Engineer: The surface our binder covers is mostly helical, with oily side chains bordered by lysines and an arginine. It belongs to a DUF4154 domain-containing protein from an Acidobacteriota bacterium. Structures and outcomes alike are computed here, including the direction of every binding change, and no measurement has confirmed them. These are the two starting sequences.

Target: MMTRSPEFRLPARVWTTVTATVLLISLFSLTRADEPLPNVAASLGLKIISLQKRFAVKPEGVTVFVLGDDNVAKAFLSYVNQSVGTMRVAKVVSGDELPAEKPDILFIGDKNRVQEAIKYTRANGVLSMARNEKFIAQGVTLTVYLTPSGTPSVSVNMSGALLEGVEVNPATLKVARVAR
Starting binder: DEREELREDLEELLEWLREVLREYERLLRRIDSEGLKRRIRRSFGELIDRFDRALRRVRDRESDDDERREGIRRMFIILVQLEDALRQFRQRA

What holds the first model together?

Analyst: Mostly helix 3 of the binder. Its Phe76 lies against target Lys47, Ile48 and Val175, Ile77 against Leu44 and Pro152, and Val80 against Ser43, Leu44 and Lys47. Further along, binder Arg87 hydrogen-bonds to target Ser78 and Tyr79. On helix 1, binder Glu5 and Asp9 form salt bridges with target Lys174. This is the first template, and only a design that beats the template replaces it.

Engineer: The first design pairs D9N on helix 1 with F76L on helix 3. How does it fare?

Analyst: It is far inferior by the score, so the template stays. The model no longer gives a trustworthy placement of the binder. In the template, Asp9 pairs its negative charge with target Lys174, and Phe76 covers Lys47, Ile48 and Val175. Asparagine has no charge to offer that lysine, and leucine is smaller than phenylalanine. Either loss could contribute, and the pair can't separate them.

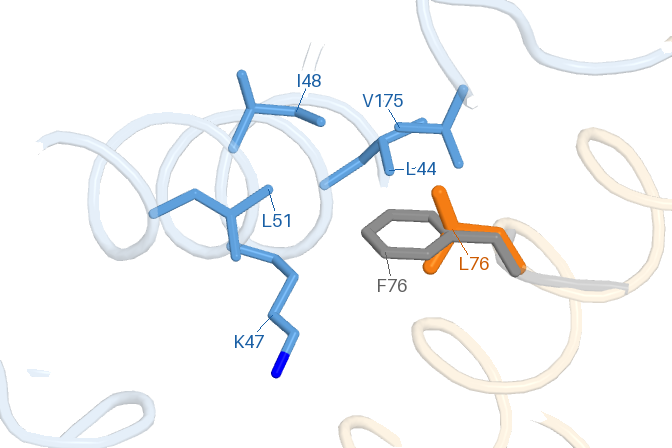
Close-up of F76L laid onto the earlier pose, with the old side chain gray, the new one orange and target residues Leu44, Lys47, Ile48, Leu51 and Val175 blue. Throughout, dashed lines are the polar contacts of just the one model drawn; only those that persist from model to model count as bonds in the text.

Engineer: Next, V80D and R87V, both on helix 3.

Analyst: This design is expected to be a much weaker binder, again without a dependable pose, and is dropped. Val80 sits against target Ser43, Leu44 and Lys47, while Arg87 hydrogen-bonds to Ser78 and Tyr79. The likely trouble is swapped chemistry: a charge arrives where an oily side chain was, and an oily one where hydrogen bonds were.

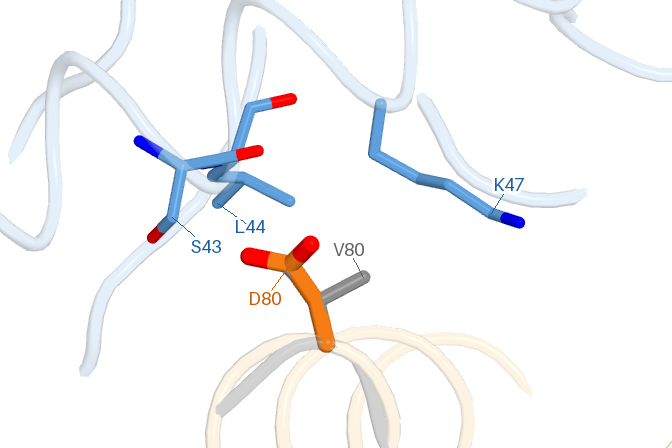
Close-up of V80D laid onto the earlier pose, beside target residues Ser43, Leu44 and Lys47.

Engineer: What about F76I with Q91Y, near the end of helix 3?

Analyst: Far inferior by the score, and the template is unchanged. The predicted interface can't be relied on. Isoleucine is oily, like the phenylalanine it replaces, but smaller and not aromatic, which may leave target Lys47, Ile48 and Val175 less well covered. Gln91 only grazes Ser78 and Gln82 in the template, though a tyrosine there could still matter.

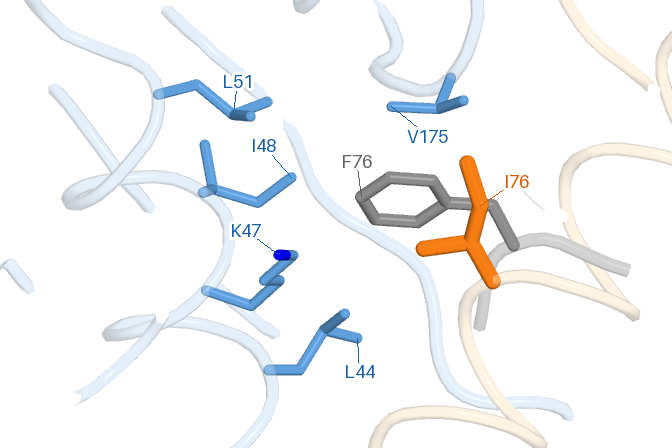
Close-up of F76I, with target residues Leu44, Lys47, Ile48, Leu51 and Val175.

Engineer: Then V80K together with Q88G.

Analyst: The prediction is a much weaker binder, with no credible docking, so neither substitution is kept. Lysine puts a positive charge at a position that rests partly on target Lys47, so repulsion is a plausible cause. Gln88 merely brushes target Asn39, but glycine also tends to loosen a helix, so it can't be ruled out.

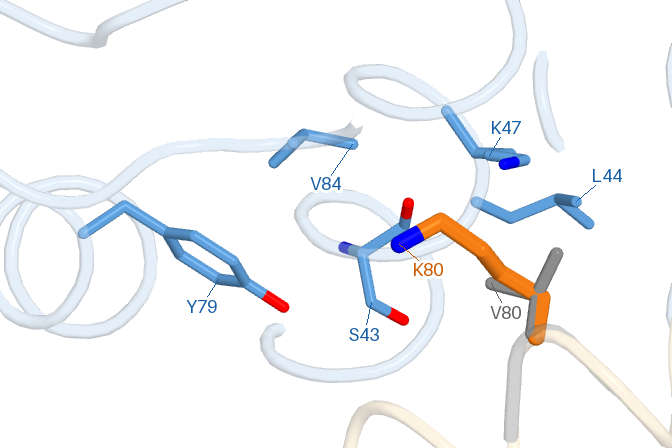
Close-up of V80K laid onto the earlier pose, with target residues Ser43, Leu44, Lys47, Tyr79 and Val84.

Engineer: R87Y and Q91N come next, both toward the end of helix 3.

Analyst: That design is far inferior by the score, and the template holds its place. The binder's position becomes uncertain. Arg87 makes hydrogen bonds to target Ser78, including its backbone, and to Tyr79, and it lies over Gln82. Tyrosine is aromatic but lacks arginine's charge and several of its hydrogen-bonding groups, so it probably can't replace that whole set.

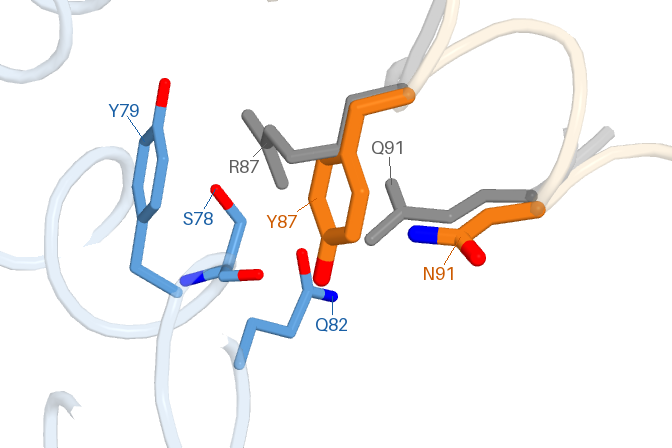
Close-up of R87Y and Q91N laid onto the earlier pose, with target residues Ser78, Tyr79 and Gln82.

Engineer: Now R73K with F76W.

Analyst: By the score it is level with the template, which therefore stays. Trp76 keeps all three of Phe76's neighbors: target Lys47, Ile48 and Val175. Lys73 still rests on Val175 and adds Lys174. Elsewhere, binder Glu83 gains a salt bridge with target Lys47, while Glu70 loses its own with Arg177. That exchange may explain the even result.

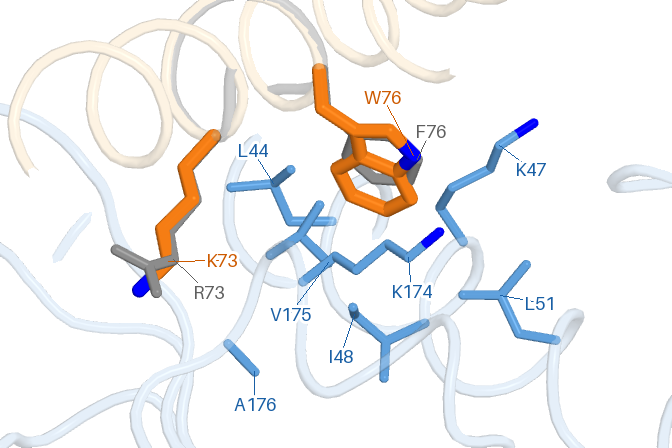
Close-up of R73K and F76W, the old binder laid onto the new pose, with target residues Leu44, Lys47, Ile48, Leu51, Lys174, Val175 and Ala176.

Engineer: What do E5W on helix 1 and R73E on helix 3 do?

Analyst: They are expected to make a weaker binder, and both are left behind. Trp5 still lies on target Lys174 but can't form Glu5's salt bridge. Glu73 does gain a salt bridge with target Arg177, where Arg73 had faced a like charge, yet Glu70 loses its bridge to that same arginine. On balance, one ionic contact is lost, which fits the lower ranking.

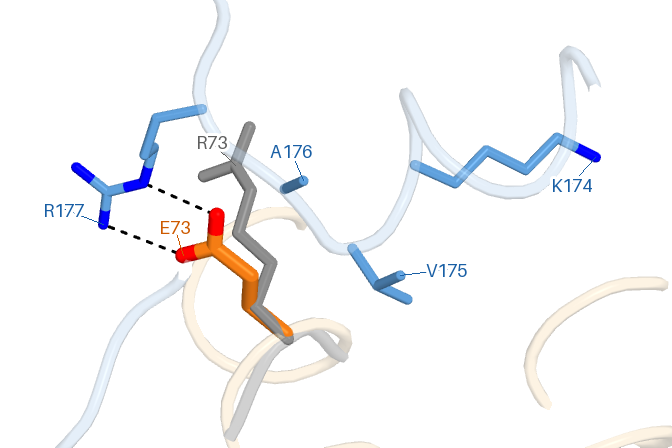
Close-up of R73E, with target residues Lys174, Val175, Ala176 and Arg177.

Engineer: Next are neighbors on helix 3: F76T and I77P.

Analyst: Far inferior by the score, with the docked arrangement no longer credible; the template remains. Threonine is smaller and more polar than the phenylalanine that covers target Lys47, Ile48 and Val175. Proline usually disrupts a helix, and here it replaces the isoleucine that meets Leu44 and Pro152. Either could be enough, but they were tried only together.

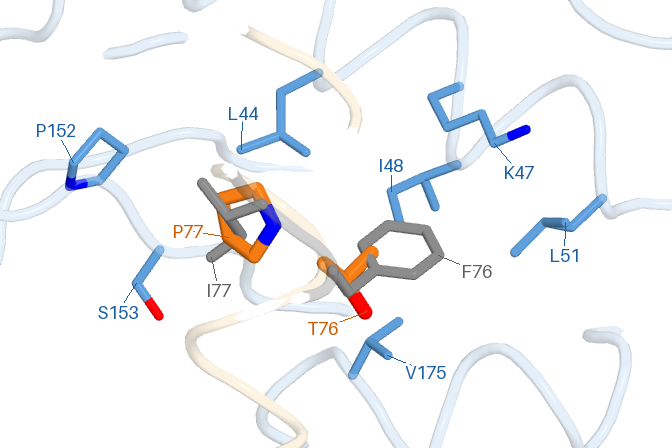
Close-up of F76T and I77P laid onto the earlier pose, with target residues Leu44, Lys47, Ile48, Leu51, Pro152, Ser153 and Val175.

Engineer: L13F on helix 1 and A93L at the binder's last residue?

Analyst: This design is superior by the score and becomes the template, so Phe13 and Leu93 carry forward. The contacts explain little of it. Phe13 only grazes target Val175, and Leu93 has no steady contact. Binder Glu83 also gains a salt bridge with target Lys47, which may help, but neither substitution can be given the credit.

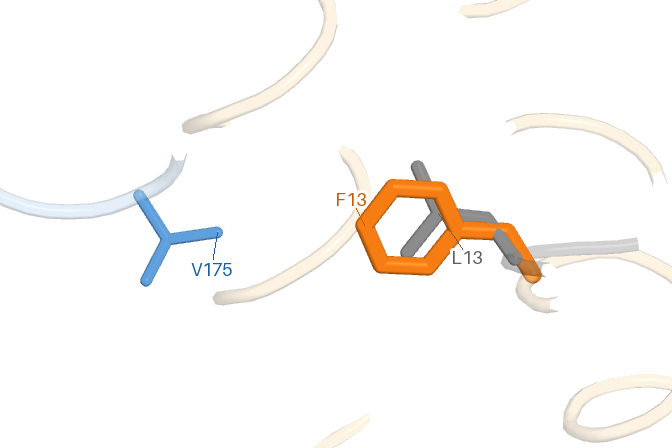
Close-up of L13F, with target residue Val175.

Engineer: On that new template, I72E and R73Q.

Analyst: A weaker binder is expected, so both are dropped. Ile72 had lightly touched target Lys174 and Val175, and Glu72 touches nothing steadily. Gln73 removes the like charge near Arg177 but keeps only Val175 as a neighbor. The pose moves, and Glu70's salt bridge with Arg177 disappears, a likely part of the cost.

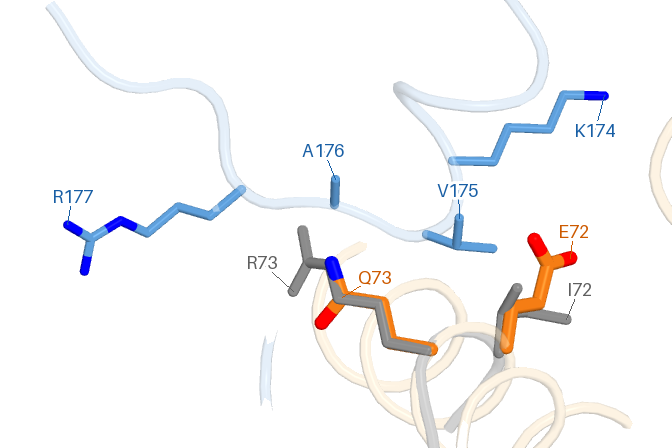
Close-up of R73Q and I72E, with target residues Lys174, Val175, Ala176 and Arg177.

Engineer: F76M with R87Y?

Analyst: Much inferior by the score, and nothing is kept. The model can't settle on an interface. Methionine is oily but not aromatic, so it may cover target Lys47, Ile48 and Val175 less fully than phenylalanine. Tyr87 again gives up arginine's charge beside Ser78 and Tyr79, so the blame can't be divided.

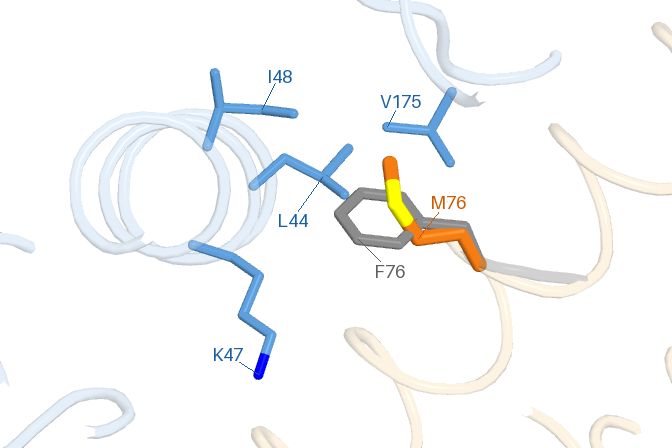
Close-up of F76M laid onto the earlier pose, with target residues Leu44, Lys47, Ile48 and Val175.

Engineer: Now E5D on helix 1 and R87N on helix 3.

Analyst: The design is predicted to bind less strongly than the template, which stays. Asp5 keeps Glu5's charge but is shorter, and its salt bridge with target Lys174 is gone. Asn87, also shorter than what it replaces, only skims Ser78, Tyr79 and Gln82. Gln91 moves onto Ser78, which evidently doesn't make up the difference.

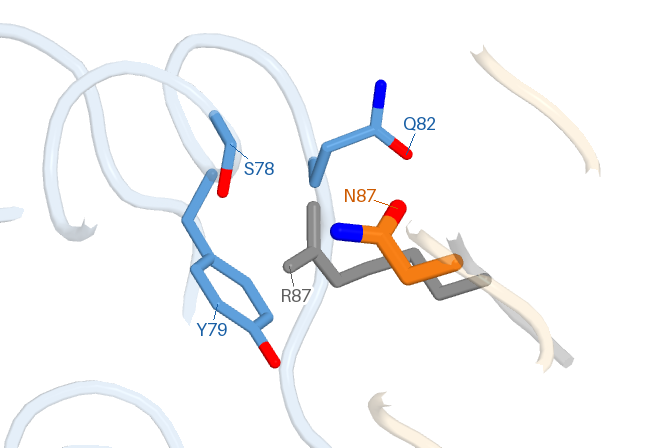
Close-up of R87N, with target residues Ser78, Tyr79 and Gln82.

Engineer: Two charge reversals on helix 3: R73E and E83K.

Analyst: That is expected to be a far weaker binder, with no reliable pose, and the template stands. Glu83 forms a salt bridge with target Lys47 in the template; Lys83 would set two positive charges against each other. That is the likelier fault, though R73E came with it.

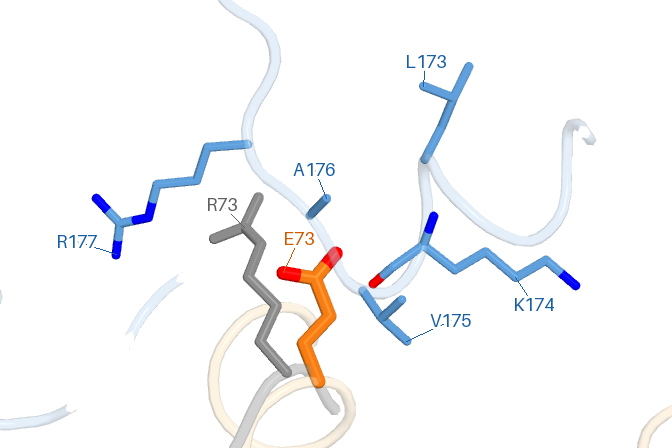
Close-up of R73E laid onto the earlier pose, with target residues Leu173, Lys174, Val175, Ala176 and Arg177.

Engineer: E70D with R73E?

Analyst: Inferior by the score, so neither is carried on. Glu73 bonds with target Arg177 and Ser153, and binder Arg69 gains hydrogen bonds to the backbone of Leu173 and Ala176. Against that, the shorter Asp70 drops its salt bridge with Arg177, and residue 73 no longer rests on Val175. The listed gains look at least equal to the losses, so the contacts don't really explain the ranking.

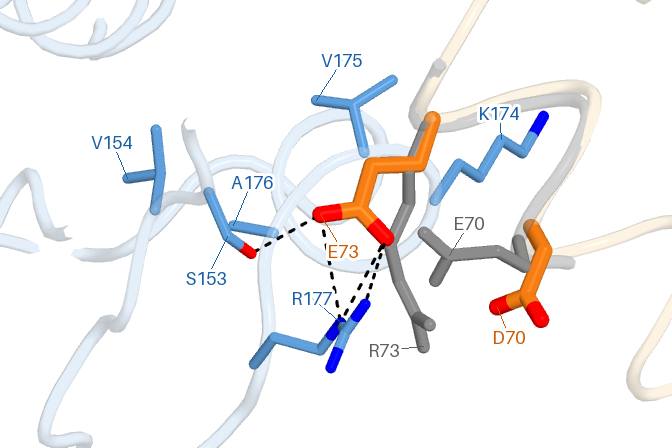
Close-up of R73E and E70D, with target residues Ser153, Val154, Lys174, Val175, Ala176 and Arg177.

Engineer: Then I77V and Q81L, also on helix 3.

Analyst: This one is superior by the score and becomes the template, adding Val77 and Leu81 to Phe13 and Leu93. Val77 keeps Ile77's contacts with target Leu44 and Pro152. Leu81 now lies on Val40, where Gln81 had only brushed Pro152. The pose shifts, bringing binder Phe44 onto Leu23 and Leu47 onto Leu27. More oily contact is a reasonable explanation, shared between the two substitutions.

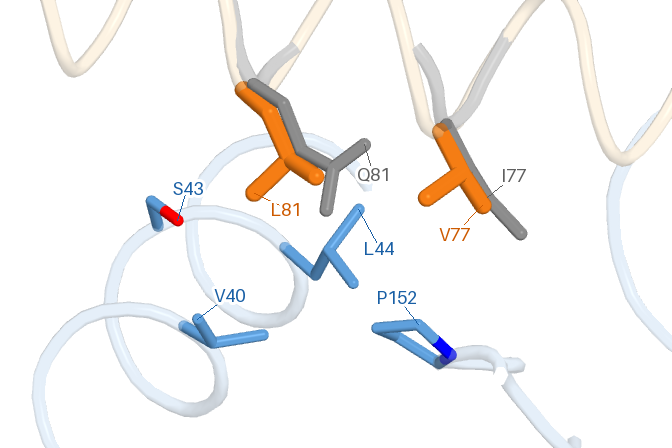
Close-up of I77V and Q81L, the old binder laid onto the new pose, with target residues Val40, Ser43, Leu44 and Pro152.

Engineer: From there, R74Q and Q91M.

Analyst: No real change by the score, so the template stays. Residue 74 has no steady target contact before or after. Met91 loses Gln91's hydrogen bond to the backbone of target Ser78, and the shifted pose gives up the Phe44 and Leu47 contacts. Those losses would suggest a weaker result, and the contacts don't show what offsets them.

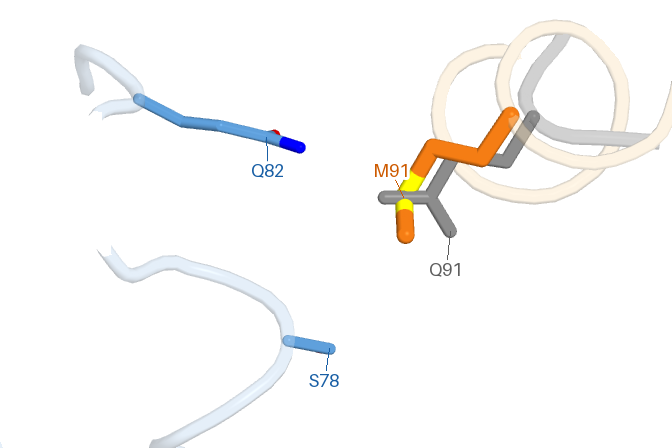
Close-up of Q91M, with target residues Ser78 and Gln82.

Engineer: L6I on helix 1, again with R74Q?

Analyst: It is expected to bind about as well as the template, which is retained. Neither position touches the target steadily. The pose moves, though: Phe13 settles on target Val175 and Arg69 reaches Lys174, while Glu5 loses its salt bridge with Lys174 and Phe44 leaves Leu23. Gains and losses may roughly cancel.

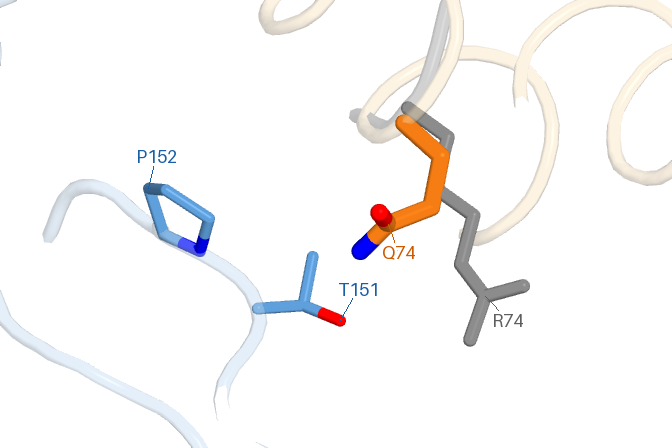
Close-up of R74Q, with target residues Thr151 and Pro152.

Engineer: And V80D with R92V?

Analyst: Far inferior by the score, with no convincing placement, so the template is unchanged. Asp80 again puts a charge where valine meets target Ser43, Leu44 and Lys47. Being near Lys47 evidently doesn't rescue it. Arg92 only skims Val18 and Val22, so V80D is the likelier cause, though not an isolated one.

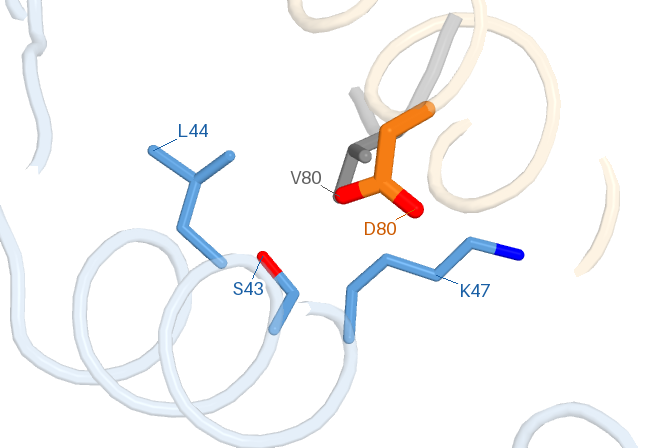
Close-up of V80D laid onto the earlier pose, with target residues Ser43, Leu44 and Lys47.

Engineer: Which design ends up best overall?

Analyst: The one carrying L13F, I77V, Q81L and A93L. It is expected to be a much stronger binder than the start.

Best design: DEREELREDLEEFLEWLREVLREYERLLRRIDSEGLKRRIRRSFGELIDRFDRALRRVRDRESDDDERREGIRRMFVILVLLEDALRQFRQRL

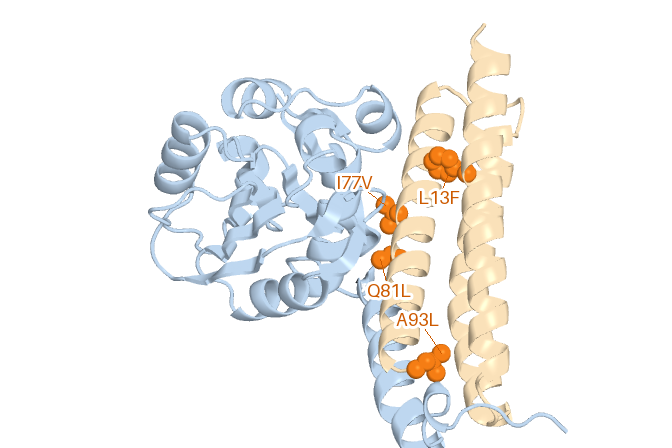
The whole final complex, with the target pale blue, the binder pale orange and the side chains that differ from the start shown as orange spheres.

Engineer: So what does this target want from a binder?

Analyst: The predictions favor an oily stripe on helix 3. Position 76 wants a large aromatic: tryptophan held level with phenylalanine, while leucine, isoleucine, threonine and methionine all came with collapse, each beside another substitution. Position 80 wants a small oily residue against target Leu44; aspartate and lysine both failed there. Valine suits 77 and leucine suits 81, as a pair, and proline at 77 is best avoided.

Around that stripe, charge should answer charge. Acids at 5, 9 and 70 suit target Lys174 and Arg177, and an acid at 83 suits Lys47. Arginine is favored at 87, where valine, tyrosine and asparagine all accompanied losses. Position 73 is subtler: lysine was tolerated, but glutamate and glutamine came with weaker predictions, despite the nearby Arg177. Since every design changed two residues, these are leanings, not isolated effects.